The target is a HicB family antitoxin of a type II toxin-antitoxin system, from Eubacteriales Family XIII. Incertae Sedis. Its site consists of an exposed strand edge, a helical surface beside it, and a sheet face where aromatic residues lie next to acidic ones.

Target sequence: MKYVYPAVLKKDDDGYFISFPDLQNCFTEGEDLSDAIAMAEDVLCLTLYNMEITGESIPEPSDIKEIQPKENETITLICCDTMEYRTYYNSKAVKKTVSIPEWMNEEATAKGINFSALLQESIAEKLGYKVSDNKK

Starting 65-residue minibinder: EPLIFFKMRTPSDILVVRVRLEKTDGKLTVRVEADGREFVFEFPADITNEDIAQELRRRLREIFR

Co-folded model of the target and the binder:
Amino acid sequence: MKYVYPAVLKKDDDGYFISFPDLQNCFTEGEDLSDAIAMAEDVLCLTLYNMEITGESIPEPSDIKEIQPKENETITLICCDTMEYRTYYNSKAVKKTVSIPEWMNEEATAKGINFSALLQESIAEKLGYKVSDNKK
Amino acid sequence: EPLIFFKMRTPSDILVVRVRLEKTDGKLTVRVEADGREFVFEFPADITNEDIAQELRRRLREIFR
């Protein structure tokens, strides 16, 4: 899903510390302003994606005009798309034990079918993701 | 179980810091997972999530120098 949330960028001696007024569990830092924006997008996606998969309630974003920055603070809007983030968040493979009919195992093995790849493609399709061969 | 995400840079990589909080006996136990390692810290029970993140920023910089 696509989201937009306000972020508070607090400048300090080490660069920027970033927090989200609507997300009490989401923080990052950056060396400079451009790094801070990139890191803010990344951590926002991580946090919201985790809420999506756990079924946690996602707070409504505040209106940026309602946020009063302190001295040394900058308020900006951060965008993210959690549909694009999933491959980064959970790339570690998990083993699953499954049972299939003996004839199916014998014929698939004889043809050199990769069970893991086939299973992943089928699951991705059922979840509504495109399995694209145009990405290397 | 509250889960806080904090991302920070180290000289070699971007560190994903996962923080779990457990409140017991007027103390806050903070379990931190970063770079496949686990750390346990204790904080006063009234510390804010932002203050936890700031303190972890400082401590993890020393650890991952």

Every verdict on binding here comes from prediction, with structures and outcomes alike computed rather than measured.

The binder's first strand pairs with the backbone of target Asn25, Phe27 and Glu29, while its helix covers target Phe17 and Phe27. All mutations are in the binder. Each candidate is built from and compared with the current lead, initially the starting design.

What affinity change is expected from Phe6 to Arg with Gln54 to Leu? Phe6, on the first strand, rests against target Phe27 and Thr28, and helix residue Gln54 touches target Phe17.

A large decrease is predicted. No reliable bound arrangement emerges, so contacts cannot explain the loss or apportion it between the mutations.

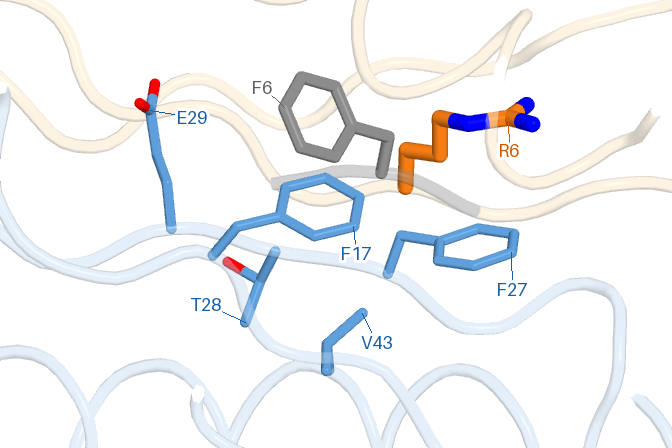
Phe6 to Arg near target Phe27 and Thr28, with the old side chain gray, the new one orange and target residues blue. In every panel, a dashed line is a polar contact in that particular model; the text goes by what most predictions agree on, which may be fewer bonds.

Glu50, on the helix, forms a salt bridge with target Lys10 and touches target Phe17 and Phe27. Is Glu50 to Lys, with Gln54 to Arg, tolerated without loss of predicted affinity?

No, it falls steeply. Lys50 pairs with target Glu73 instead, and Arg54 sits close to target Lys10. Repulsion between positive charges may contribute.

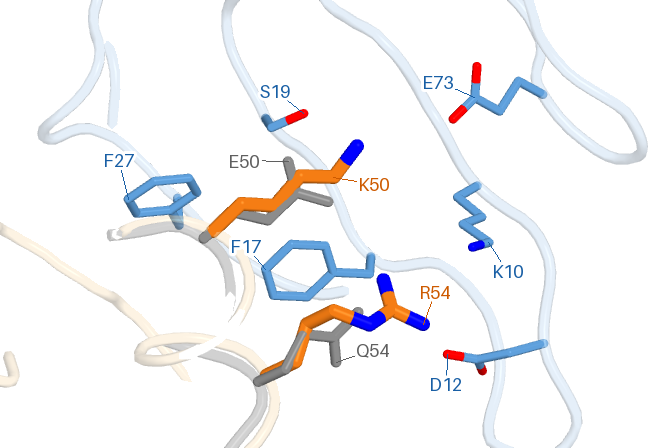
Glu50 to Lys and Gln54 to Arg, with target Lys10, Phe17 and Glu73.

Would Glu50 to Tyr, which also removes the partner of target Lys10, disrupt binding?

No, modelled binding looks undisturbed, though the current lead stays. Tyr50 lies against target Phe17, Ser19 and Phe27, so aromatic packing may compensate for the salt bridge.

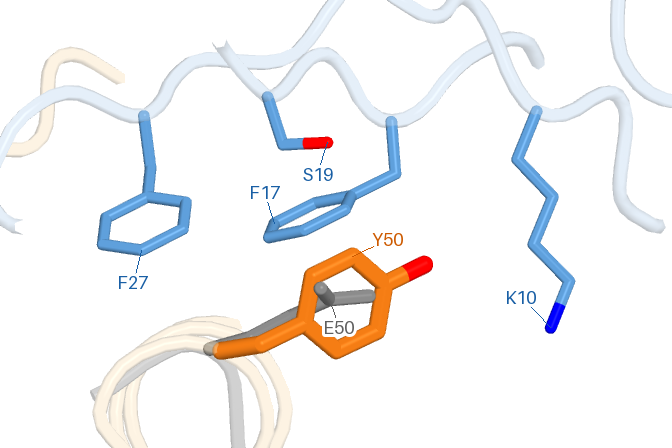
Glu50 to Tyr among target Lys10, Phe17, Ser19 and Phe27.

Asp13, on the second strand, has no lasting target contact. How is Asp13 to Arg expected to change affinity?

Hardly at all, and the mutation is not kept. Arg13 finds no steady partner either, which probably explains the indifference, although binder Arg9 loses its packing against target Asp35.

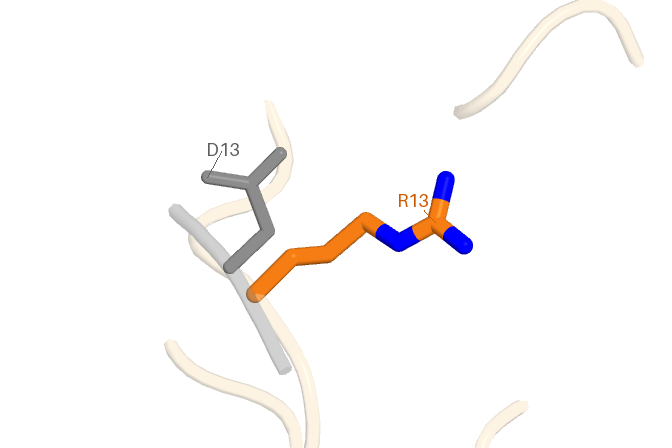
Asp13 to Arg, with no target residue near enough to draw.

Helix residue Arg57 forms salt bridges with target Asp12 and Glu29 and leans on target Phe17. Is Arg57 to Lys tolerated alongside Glu50 to Tyr?

No, predicted affinity drops. Tyr50 packs as before, but Lys57 loses the Glu29 bridge and the Phe17 contact, and binder Lys7 loses its backbone hydrogen bond to Glu29. Since Tyr50 alone is neutral, lysine is the likely cause, perhaps because it cannot span both acids as arginine does.

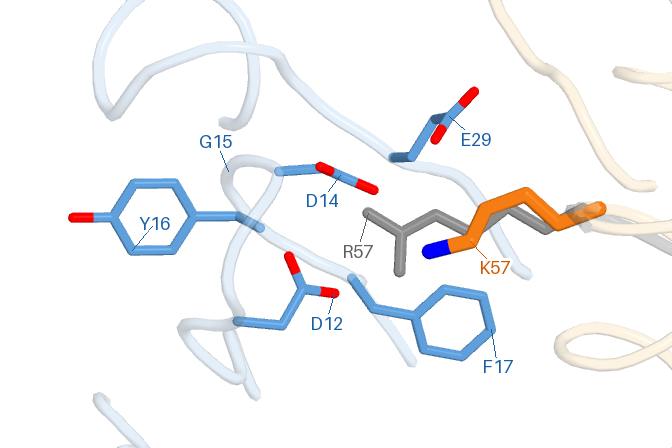
Arg57 to Lys beside target Asp12, Phe17 and Glu29.

On the helix, Asn49 hydrogen-bonds to the backbone of target Gln24 and touches target Phe27, while Ala53 meets target Phe17 and Phe27. Would Asn49 to Asp with Ala53 to Leu disrupt binding?

Yes, severely, in the prediction. Asp49 makes no lasting contact. Leu53 still meets both rings, but binder Glu50 and Gln54 each lose aromatic packing, possibly through crowding, and the Lys7 backbone bond to target Glu29 disappears.

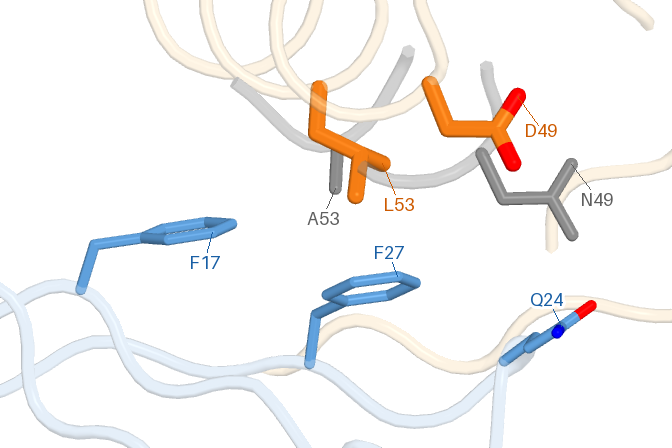
Asn49 to Asp and Ala53 to Leu, with target Phe17, Gln24 and Phe27.

Loop residue Leu3 hydrogen-bonds through its backbone to target Asn25. What is the expected affinity change for Leu3 to Trp?

A decrease. Trp3 keeps that bond and gains nothing, so the contacts leave the loss unexplained.

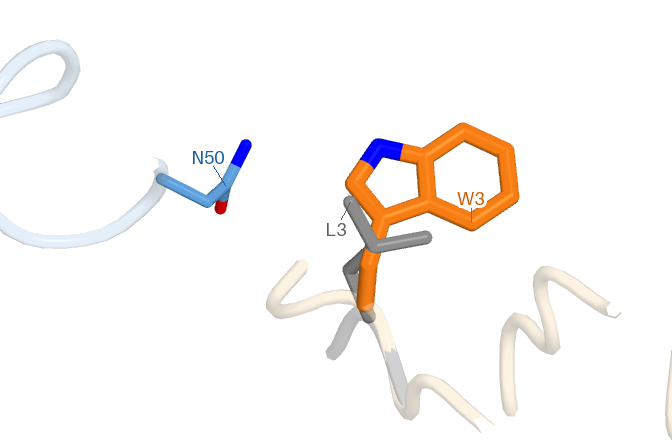
Leu3 to Trp near target Asn50.

Is Asn49 to Asp, at the contact with target Gln24 and Phe27, tolerated by itself?

No, computed affinity falls sharply. Asp49 touches Phe27 but loses the hydrogen bond to Gln24. Asparagine's amide can donate to a backbone carbonyl and aspartate's carboxylate cannot, which probably accounts for the result.

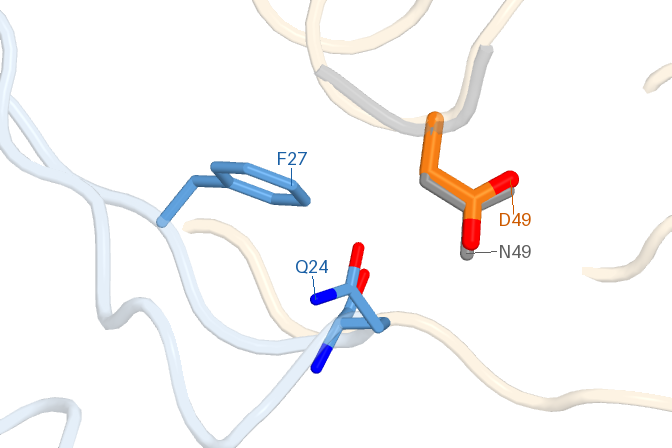
Asn49 to Asp beside target Gln24 and Phe27.

Would Ala53 to Lys with Arg57 to Trp disrupt binding? The original residues share target Phe17, and Arg57 also engages target Asp12 and Glu29.

Yes, predicted binding is far weaker, with no dependable placement of the binder. Putting a charge over aromatic rings and removing one from beside acids could both be costly.

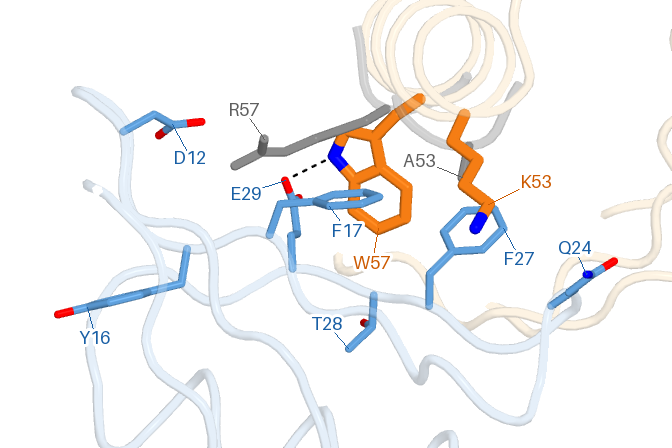
Ala53 to Lys and Arg57 to Trp, with target Asp12, Phe17, Phe27 and Glu29.

First-strand Met8 touches target Glu29, and helix residue Arg61 forms salt bridges with target Asp14 and Glu29. What happens to expected affinity with Met8 to Asp and Arg61 to Leu?

It decreases greatly. The complex is too uncertain to read contacts from, but both mutations make the binder more negative beside an acidic patch, a plausible penalty.

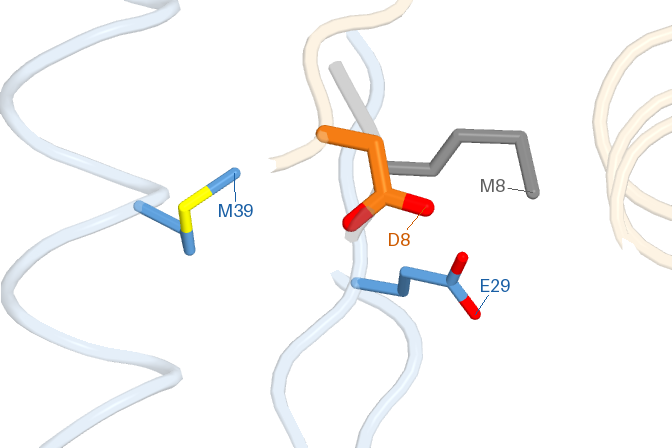
Met8 to Asp near target Glu29 and Met39.

Can the binder tolerate Glu50 to Gln with Arg61 to Gln, neutralizing its partners for target Lys10 and for target Asp14 and Glu29?

No, much of the predicted affinity is lost. Gln50 keeps its aromatic contacts, Gln61 only grazes Glu29, and binder Arg9 and Arg57 lose some packing. Given that Tyr50 manages without a salt bridge, position 61 is suspect, but it is not isolated here.

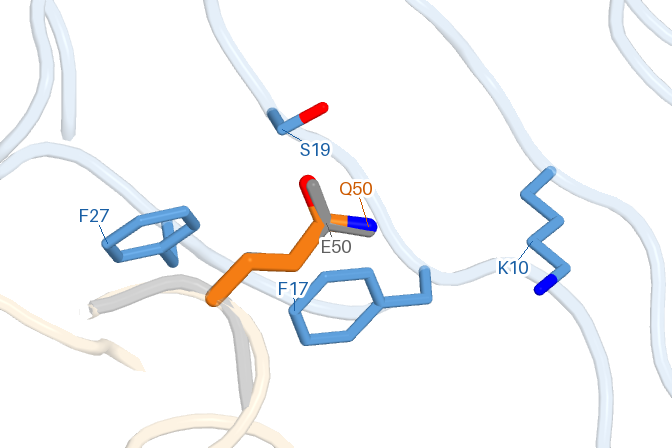
Glu50 to Gln with target Lys10, Phe17 and Phe27.

Phe5, on the first strand, pairs with the backbone of target Asn25 and Phe27 and nestles against target Leu46, Thr47 and Asn50. Would Phe5 to Trp disrupt binding?

No, predicted binding is about the same, and the current lead stands. Trp5 reproduces those contacts, suggesting that this helical surface accepts either ring.

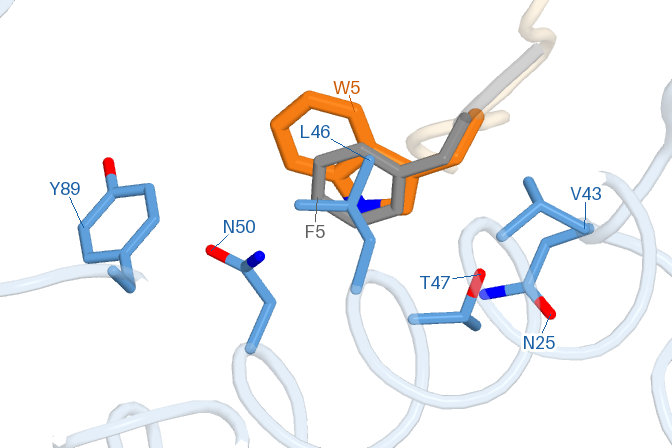
Phe5 to Trp with target Leu46, Thr47 and Asn50.

What affinity change is expected when Phe6, against target Phe27 and Thr28, becomes Ser?

A large decrease. Ser6 hydrogen-bonds to the Phe27 backbone, but the packing is gone, and binder Lys7, Met8 and Arg9 all lose contacts. A nonpolar side chain here probably helps seat the whole strand.

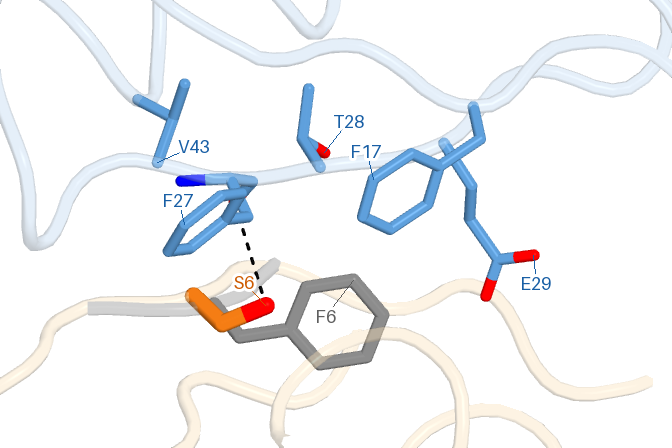
Phe6 to Ser near target Phe27, Thr28 and Glu29.

Lys7 pairs with the target's strand edge, lies along target Asp42, Val43 and Leu46, and forms a salt bridge with Asp42. Is Lys7 to Gly tolerated together with Phe6 to Glu?

No, computed affinity drops heavily, and no trustworthy complex results. Stripping nonpolar packing from adjacent positions while adding glycine's flexibility may undo the strand pairing.

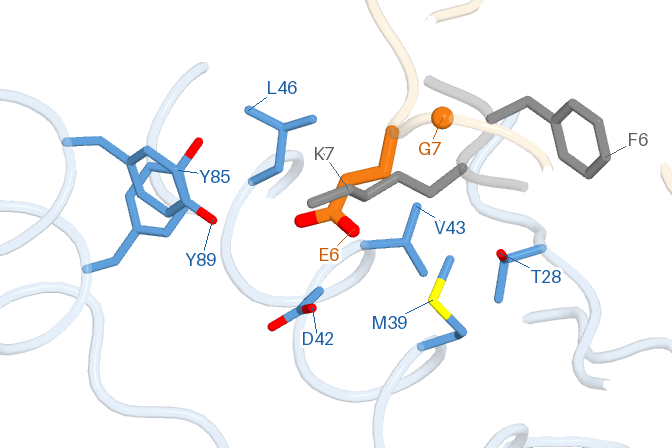
Phe6 to Glu and Lys7 to Gly, with target Thr28, Asp42, Val43 and Leu46.

Second-strand Val16 just brushes target Leu46. Would Val16 to Phe disrupt binding when combined with Arg57 to Met, replacing the partner of target Asp12 and Glu29?

Yes, modelled binding suffers badly. Phe16 presses on Leu46 and Met57 spreads over target Phe17, Phe27, Thr28 and Glu29, but the salt bridges vanish and binder Phe6 and Lys7 lose contacts. The added packing apparently cannot offset these losses.

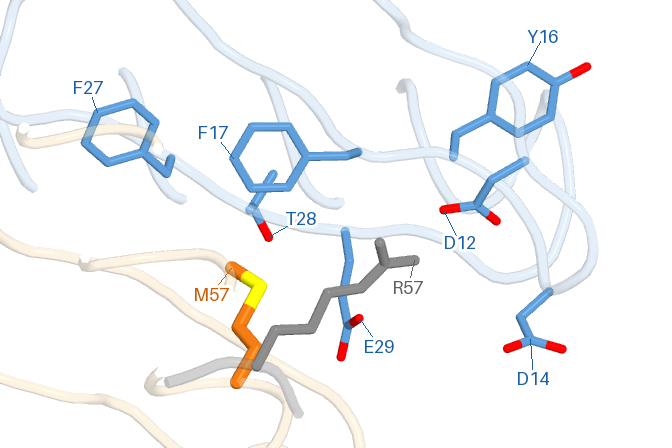
Arg57 to Met among target Asp12, Phe17, Phe27 and Glu29.

First-strand Ile4 touches target Asn25 and Phe27, and Lys7 supplies the salt bridge to target Asp42. What is the expected affinity change for Ile4 to Met with Lys7 to Ile?

An increase, and this candidate becomes the current lead. Met4 keeps the same neighbours. Ile7 gives up the bridge but retains strand pairing and extends its packing to target Met39. Binder Asn49 gains a hydrogen bond to target Asn25 as Leu3 loses one. A branched, strand-favoring side chain may suit the largely nonpolar surface facing position 7, though neither mutation is tested alone.

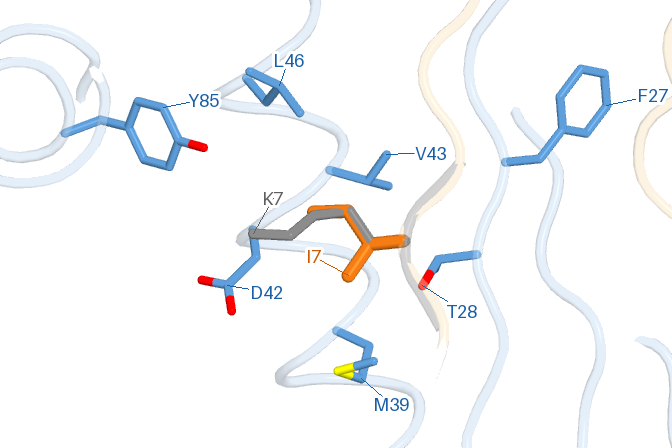
Lys7 to Ile with target Met39, Asp42, Val43 and Leu46.

In the current lead, Phe6 touches target Phe17, Phe27 and Thr28. Is Phe6 to Leu tolerated?

Yes, predicted affinity even improves, and the mutation is carried forward. Leu6 touches only Phe27. Elsewhere, binder Arg18 gains a hydrogen bond to the backbone of target Tyr89, while Arg61 loses contact with target Asp14. A smaller side chain that remains nonpolar may let the binder settle more favorably.

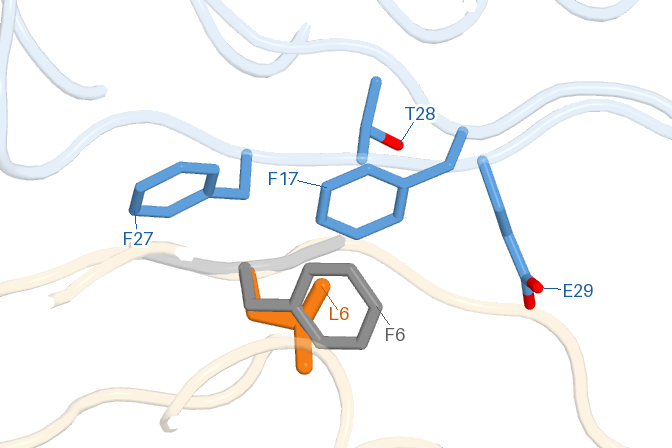
Phe6 to Leu near target Phe17, Phe27 and Thr28.

Gln54 still touches target Phe17, and Arg61 now pairs only with target Glu29. Would Gln54 to Leu with Arg61 to Lys disrupt binding?

No, computed binding is essentially unchanged, and neither mutation is kept. Both contacts survive, probably because leucine can pack on the ring and lysine preserves the charge, although the bond from binder Arg18 to target Tyr89 is lost.

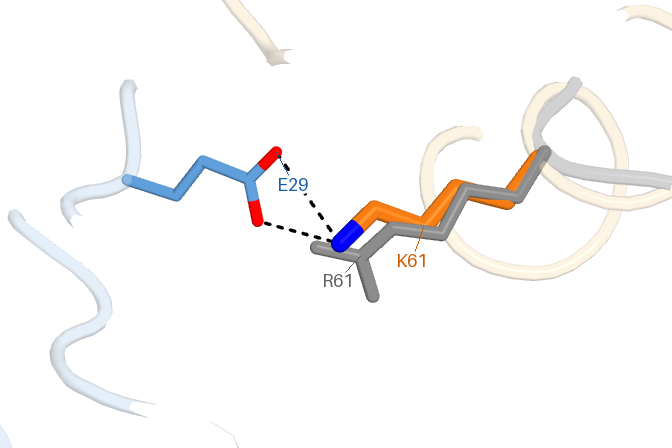
Arg61 to Lys beside target Glu29.

The best design overall carries Ile4 to Met, Phe6 to Leu and Lys7 to Ile. It is predicted to bind better than the starting design, with a confidently modelled interface.

Final sequence: EPLMFLIMRTPSDILVVRVRLEKTDGKLTVRVEADGREFVFEFPADITNEDIAQELRRRLREIFR

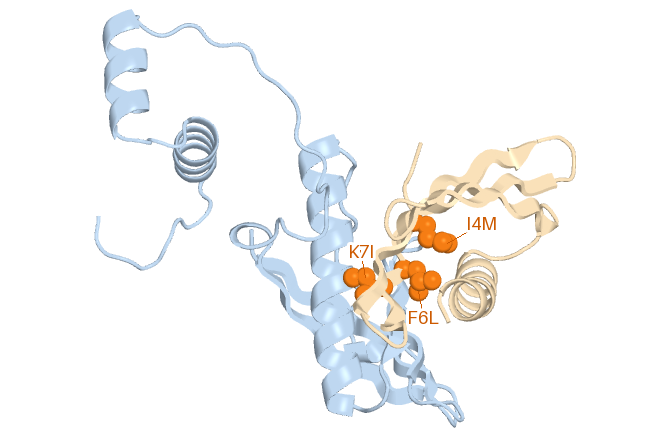
The final complex, with the target pale blue, the binder pale orange and side chains that differ from the start as orange spheres.

For this target, the predictions favor a binder strand that pairs with the exposed edge from target Asn25 to Glu29 and carries nonpolar side chains at positions 4 to 7. Position 5 takes Phe or Trp against the target helix, position 6 does best with Leu against target Phe27, and Met4 and Ile7 are favored as a pair.

On the binder helix, they favor Asn49 as a hydrogen-bond donor to target Gln24, and Arg57 between target Asp12 and Glu29. A small residue at 53 and a positive one at 61 also look preferable, although that evidence comes only from combined mutations. Position 50 accepts Glu or Tyr, and 54 appears to accept Gln or Leu. The predictions argue against polar or charged residues at 6, Asp at 49, Trp at 3, and combinations that add positive charge near target Lys10 or remove it from beside target Asp12, Asp14 and Glu29.